The target is an ATP-grasp domain-containing protein from Chryseobacterium, possibly just one domain of the full protein. Its binding site is largely hydrophobic, made of a helical stretch, parts of nearby strands and several loops. The binder is a 122-residue nanobody, numbered sequentially rather than by an antibody scheme.

Target sequence: MDKVTNIKGFDTLDLESMVFTSEVVEWELEVRCFVLNNQLITHSSYWRNDAFDTSPLSGSEQKELFDFFENFIQQYGETLPKAIVLDFGIIKGKGWALIEANPAWCSDLYTCDAEKALEVIVKSCFKN

Starting nanobody: QVQLVESGGGLVQAGGSLRLSCAASGSVSNIVIRGWYRQAPGKQRELVAVILNGRKLIYADSVEGRSTISSDNAKNTVYLQLSSLKPEDTAVYYCNAITPDPDDLYDLDGYWGQGTQVTVSS

Backbone model:
């Protein structure tokens, strides 16, 4: 399934440039990540090989995800809201990329740890 | 913008039940999360139960199977039914509501009630 990636709600031109493209890509794997203060708190796959699939990541896939996440945070972390959902995936033939960013309170949890996901949402409300 | 008033606390014997109520007023149409937290003396405030987006219920492990959260949207009121109460459930119970900023959906405001004391005697 081809998806168009759009990113809104950030005060950075780099993220807006990433969502300006009209290119349609194929995703081999898609993973939802609940993020608080630039740390990945809980995650769940939701798409694999042209189908909805919440099976756990393999060990190598999990390492790749965390490596990509850390690099992404080094580049964009200062511009991110305190709490956010970031969907990352593997583009067929190209590798890992950002799919979409969404507010955490309105994001489906899939197989994420529900208490950890709620903690992400609630801690974003306490400004100290 | 949102005011929360809890009621229903009190003294109860172990094994008993209580129903807590939390009425919301003000800008209530913007509330996306409603729930209950509690704080025992010398402890940090902890989750009890929440309703996320009006449909997903999340309970802390410590009260799962012994609590039920529900809402009456017409009255802007959320309820917490506690049963099989234990002395360790003794705490001040706080109602919570969360609203997104209409100008920035990533910015959330949290509101708290005054708290209602629940005391469970052995």
């Amino acid at each position: 399934m081809d998806k168009v990636t759009n990113i809104k709600g950030f005060d950075t031109l780099d993220l807006e440039s990433m969502v300006f493209t009209s290119e349609v890509v194929e995703w081999e794997l898609e993973v939802r990540c609940f993020v608080l203060n630039n740390q990945l708190i809980t995650h769940s796959s939701y798409w694999r090989n042209d189908a909805f699939d919440t099976s756990p990541l393999s060990g190598s896939e999990q390492k790749e995800l965390f490596d990509f996440f850390e690099n992404f945070i080094q580049q964009y972390g200062e511009t991110l809201p305190k709490a956010i959902v970031l969907d990352f995936g593997i583009i067929k033939g190209k590798g890992w990329a950002l799919i979409e960013a969404n507010p955490a309170w309105c994001s489906d949890l899939y197989t994420c740890d529900a208490e950890k996901a709620l903690e992400v949402i609630v801690k974003s409300c306490f400004k100290n | 913008q949102v005011q929360l008033v809890e009621s229903g606390g009190g003294l109860v014997q172990a094994g008993g039940s209580l129903r807590l109520s939390c009425a919301a007023s003000g800008s209530v149409s913007n509330i996306v999360i409603r729930g209950w937290y509690r704080q025992a003396p010398g402890k940090q405030r902890e989750l009890v139960a929440v309703i996320l987006n009006g449909r997903k219920l999340i309970y802390a492990d410590s009260v799962e199977g012994r609590s039920t959260i529900s809402s009456d949207n017409a009255k802007n009121t959320v309820y917490l039914q506690l049963s099989s109460l234990k002395p360790e459930d003794t705490a001040v119970y706080y109602c919570n509501a969360i609203t997104p900023d209409p100008d920035d959906l990533y910015d959330l405001d949290g509101y708290w009630g005054q708290g209602t004391q629940v005391t469970v005697s052995s």

All structures and outcomes here come from computation, and none has been measured in the lab.

Carrying I58Y, the predicted complex appears about as stable as the starting design. In the nanobody's CDR2, Ile58 rests against the target's Ala114 and Leu118. Tyrosine keeps both and reaches Leu109, while contacts elsewhere come and go. The position seems to have room for a ring without profiting from it, and isoleucine stays.

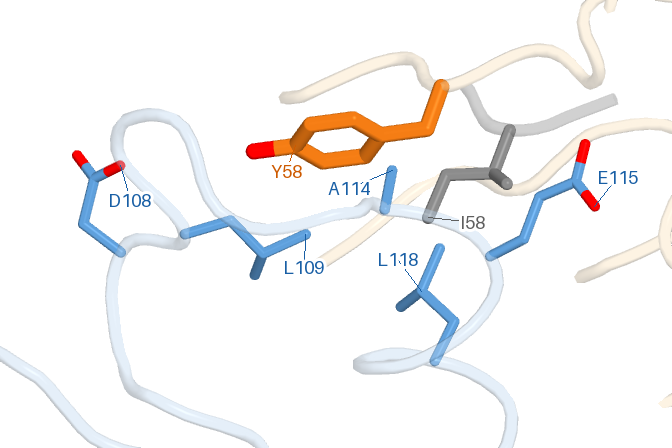
I58Y near the target's Leu109, Ala114 and Leu118, with the old side chain gray, the new one orange and target residues blue. Dashes in these pictures mark polar contacts in a single prediction; the description keeps to bonds found in a majority of the models.

Y106I brings a steep decline in predicted affinity. Tyr106, in CDR3, nestles against the target's Pro81, Ile84, Asn102 and Pro103, but with isoleucine no reliable binding mode emerges. Isoleucine is hydrophobic too, so the likely problem is shape: a short, branched chain cannot cover the same surface as a flat ring.

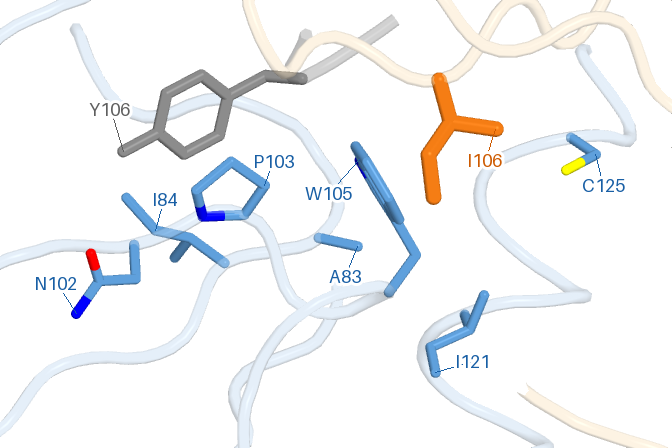
Y106I laid onto the earlier pose, near the target's Ile84, Asn102 and Pro103.

L52G+G110R is a major setback in the model. The mutant cannot be placed on the target with confidence. Glycine removes the CDR2 side chain that lay against the target's Ile121, while arginine adds bulk and charge where CDR3 only grazed Cys125. Either could be responsible.

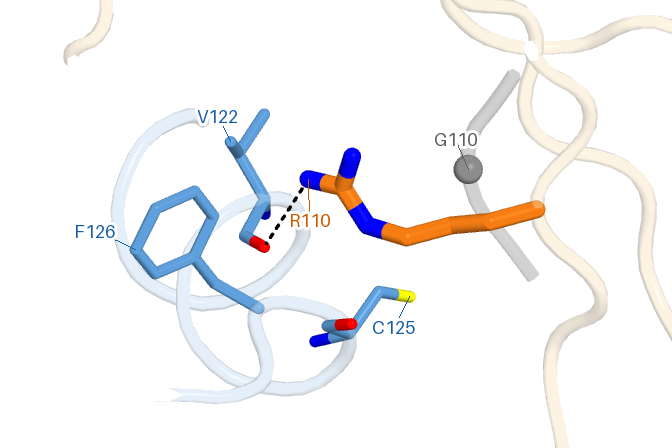
G110R beside the target's Val122, Cys125 and Phe126.

On this prediction, Y106F would make binding little different. Phenylalanine meets the same target residues as tyrosine: Pro81, Ile84, Asn102 and Pro103. This suggests that the ring does the work and the hydroxyl is dispensable here. With nothing gained, tyrosine remains.

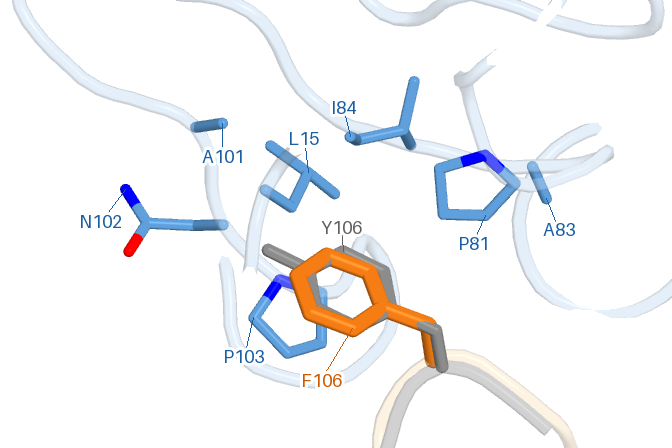
Y106F among the target's Pro81, Ile84, Asn102 and Pro103.

For Y106V+L108N, the computed result is a loss relative to the best design so far. Valine makes no lasting contact with the target. The nanobody's Leu108 had lain against the target's Trp105 and Cys125, whereas asparagine touches Phe126. The whole binder shifts, and its Pro100 and Leu105 let go of the target's Trp105. Shrinking one hydrophobic side chain and making another polar probably loosens CDR3, though the two effects cannot be separated.

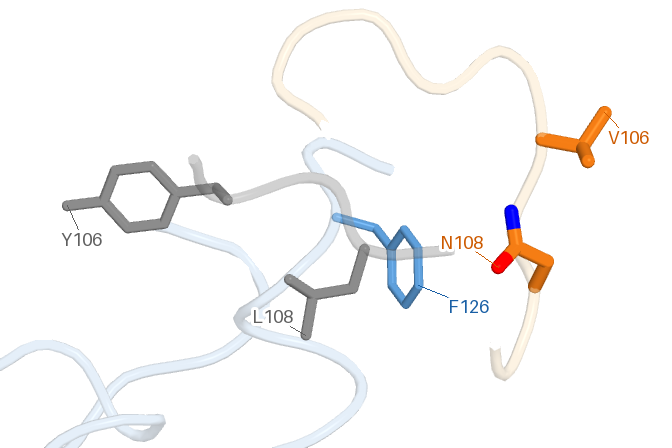
Y106V+L108N with the target's Phe126, the old binder laid onto the new pose.

With I98Y+Y106W, the modelled complex appears far less stable. Ile98, in CDR3, had fitted against the target's Val122 and Cys125, and now no convincing arrangement is found. Both mutations enlarge side chains already in contact, so crowding at either spot is plausible. Tryptophan's own effect remains unknown.

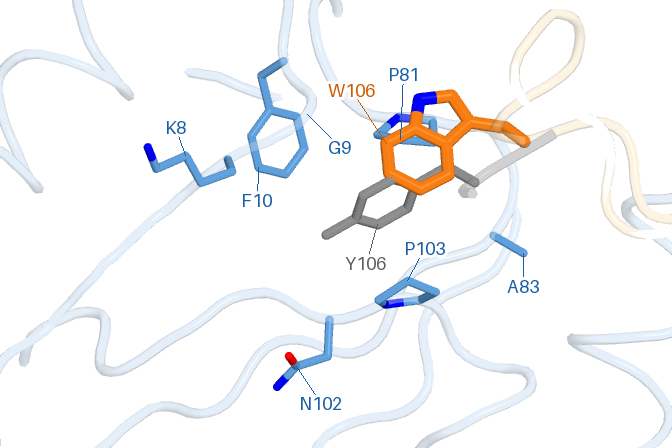
Y106W laid onto the earlier pose, near the target's Pro81, Asn102 and Pro103.

Predicted affinity falls sharply with L52T+L105H. The mutant has no dependable pose. Threonine offers the target's Ile121 less hydrophobic surface than leucine did. The nanobody's Leu105 had hydrogen-bonded to the target's Trp105 through its backbone, which histidine could also do in principle. Both failed mutants at position 52 shorten the leucine, but each carries a second mutation.

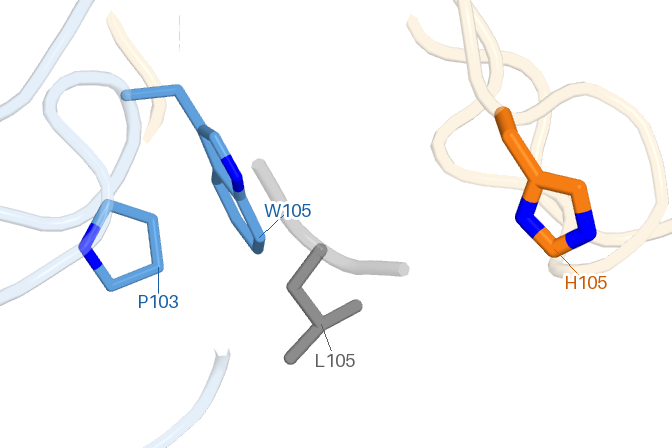
L105H laid onto the earlier pose, beside the target's Pro103 and Trp105.

Y106N is a large computed setback. The ring that lay against the target's Pro81, Ile84 and Pro103 becomes a small polar amide, and the model no longer settles on a binding mode. Alongside the isoleucine and phenylalanine mutants, this points to a need for a broad, flat, nonpolar face.

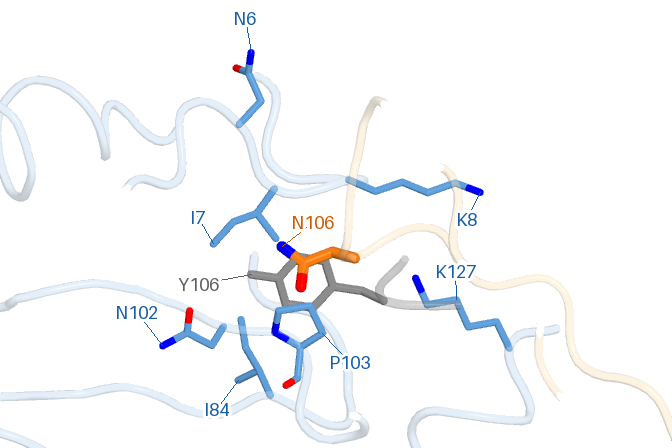
Y106N with the target's Ile84, Asn102 and Pro103.

The prediction is that I58E would make binding much weaker. No trustworthy pose remains. Glutamate puts a negative charge where isoleucine met the target's Ala114 and Leu118, close to the acidic Glu115. Since tyrosine was tolerated, this position appears more sensitive to charge or polarity than to size.

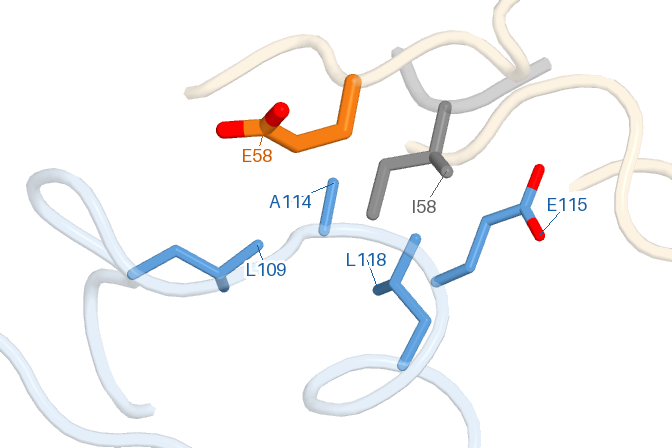
I58E near the target's Ala114, Glu115 and Leu118.

The V32Q+P100N mutant shows a heavy loss in modelled binding. Val32 in CDR1 and Pro100 in CDR3 both lean on the target's Trp105. With polar amides in their place, the binder finds no clear position. The tryptophan ring probably prefers nonpolar neighbors, although neither mutation is tested alone.

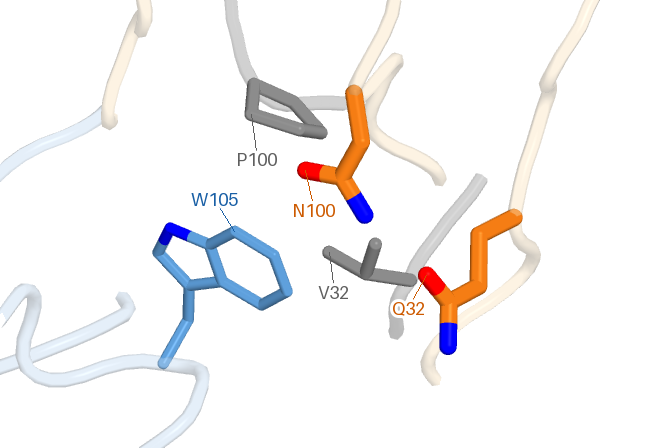
V32Q+P100N laid onto the earlier pose around the target's Trp105.

Carrying I98L+L108K, the complex is predicted to be much less stable. Its geometry becomes too uncertain to read. Leucine reshapes the side chain facing the target's Val122 and Cys125, and lysine brings a charge to the hydrophobic contact with Trp105 and Cys125. Burying a charge is usually costly, but this pair cannot assign the blame.

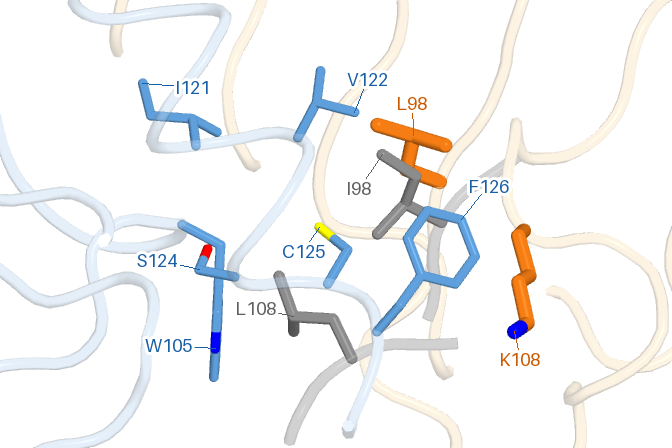
I98L+L108K near the target's Trp105, Val122 and Cys125.

Computed affinity drops steeply with V50I+Y106M. Again there is no credible pose. Isoleucine adds bulk where Val50, in CDR2, touched the target's Leu118, and flexible methionine replaces the ring at 106. Losing that ring would fit the earlier results, though V50I may contribute.

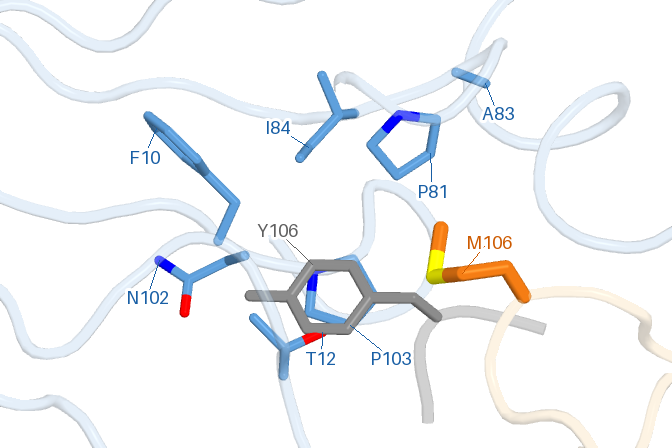
Y106M among the target's Pro81, Ile84 and Pro103.

P100I is a predicted improvement. Like proline, isoleucine sits against the target's Trp105. Elsewhere, the nanobody's Asn53 now presses on that tryptophan too, its Ile33 reaches the target's Ile121, and its Asp61 is no longer close to the like-charged Glu115. A larger hydrophobic side chain and a freer backbone may let the loops settle more snugly. This becomes the best design so far, and the next mutants build on it.

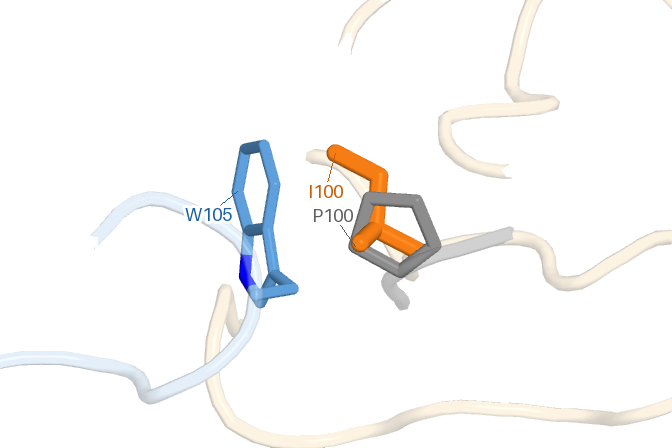
P100I beside the target's Trp105.

In the model, V32Y+I100L would make binding far weaker. Both original side chains touched the target's Trp105, and the mutant has no well-defined pose. The replacements are still largely hydrophobic, so shape is the likelier issue: tyrosine is much bigger than valine, and leucine branches differently from isoleucine. Which matters more is unresolved.

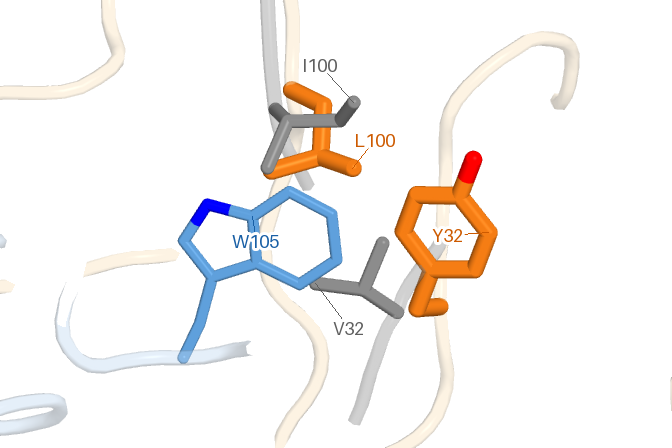
V32Y+I100L laid onto the earlier pose around the target's Trp105.

For I98L alone, predicted binding is a loss relative to the best design so far. Leucine still meets the target's Val122 and Cys125, but the surroundings change. The nanobody's Ile33 leaves Ile121, and its Asn53 and Leu105 stop packing against the target's Trp105. Its Asp61 returns to Glu115, bringing a backbone hydrogen bond but also like charges together, and a new salt bridge from its Asp109 to the target's Lys127 does not make up the difference. Isoleucine's branching seems to seat the neighboring residues better.

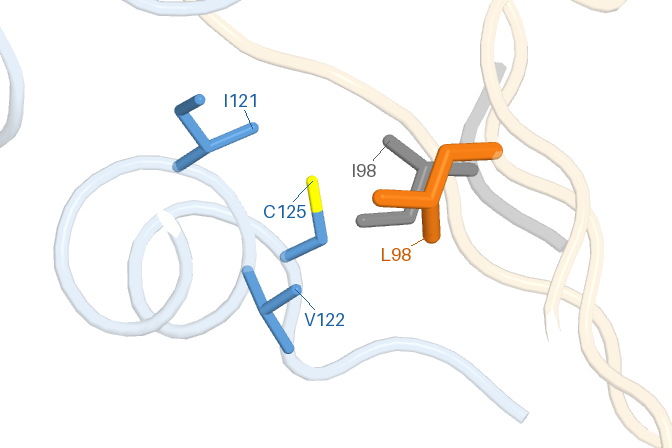
I98L against the target's Ile121, Val122 and Cys125.

With I33V+D107Y, the modelled complex appears far more stable. In CDR1, Ile33 had rested on the target's Ile121, while the smaller valine only brushes it and Leu118. The nanobody's Leu108 now packs against Ile121. Position 107, in CDR3, has no persistent target contact as either aspartate or tyrosine. Valine may make room for Leu108, or removing a charge may help the loop, but the contacts do not explain so large a gain, and neither mutation can take sole credit. Both are kept.

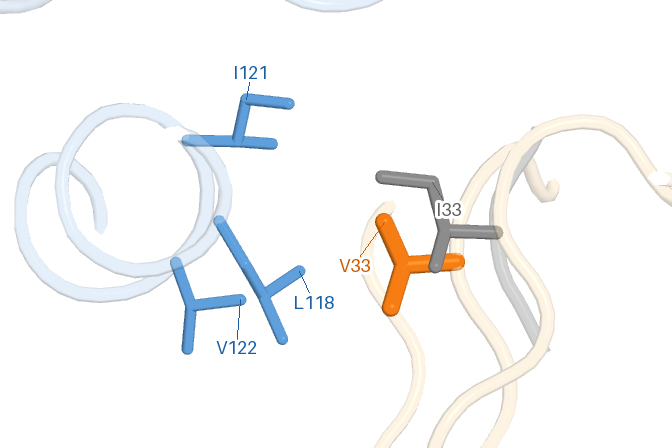
I33V near the target's Leu118, Ile121 and Val122.

The best design overall is therefore I33V+P100I+D107Y. It has a confidently modelled interface and is predicted to bind far better than the starting nanobody.

Final sequence: QVQLVESGGGLVQAGGSLRLSCAASGSVSNIVVRGWYRQAPGKQRELVAVILNGRKLIYADSVEGRSTISSDNAKNTVYLQLSSLKPEDTAVYYCNAITIDPDDLYYLDGYWGQGTQVTVSS

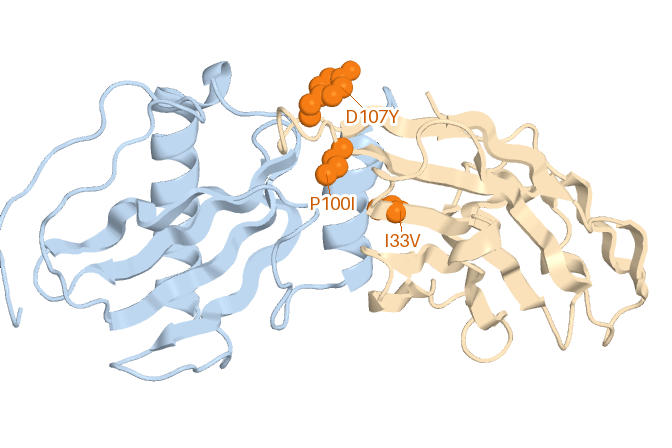
The final complex, with the target pale blue, the nanobody pale orange and the side chains changed by I33V+P100I+D107Y as orange spheres.

The predictions favor a binder that covers this site with closely fitted hydrophobic side chains. The clearest preference is for tyrosine or phenylalanine at nanobody position 106, against the target's Pro81, Ile84, Asn102 and Pro103. The target's Trp105 is surrounded by the binder's Val32, Ile100, Leu105 and Leu108, with hydrogen bonds from Asn53 and the Leu105 backbone. At 100, isoleucine beats proline.

Along the target's helical stretch, the predictions favor isoleucine over leucine at binder position 98, and isoleucine or tyrosine at 58. The binder's Leu47, Val50, Leu52 and Trp112 complete the hydrophobic cover, while Val33 and Tyr107 are supported as a pair.

The changes to avoid are losing the ring at 106 and placing a negative charge at 58. Polar or charged residues around the target's Trp105, bulkier ones at 32 or 98 and shorter ones at 52 also look unfavorable, though that evidence comes only from paired mutations.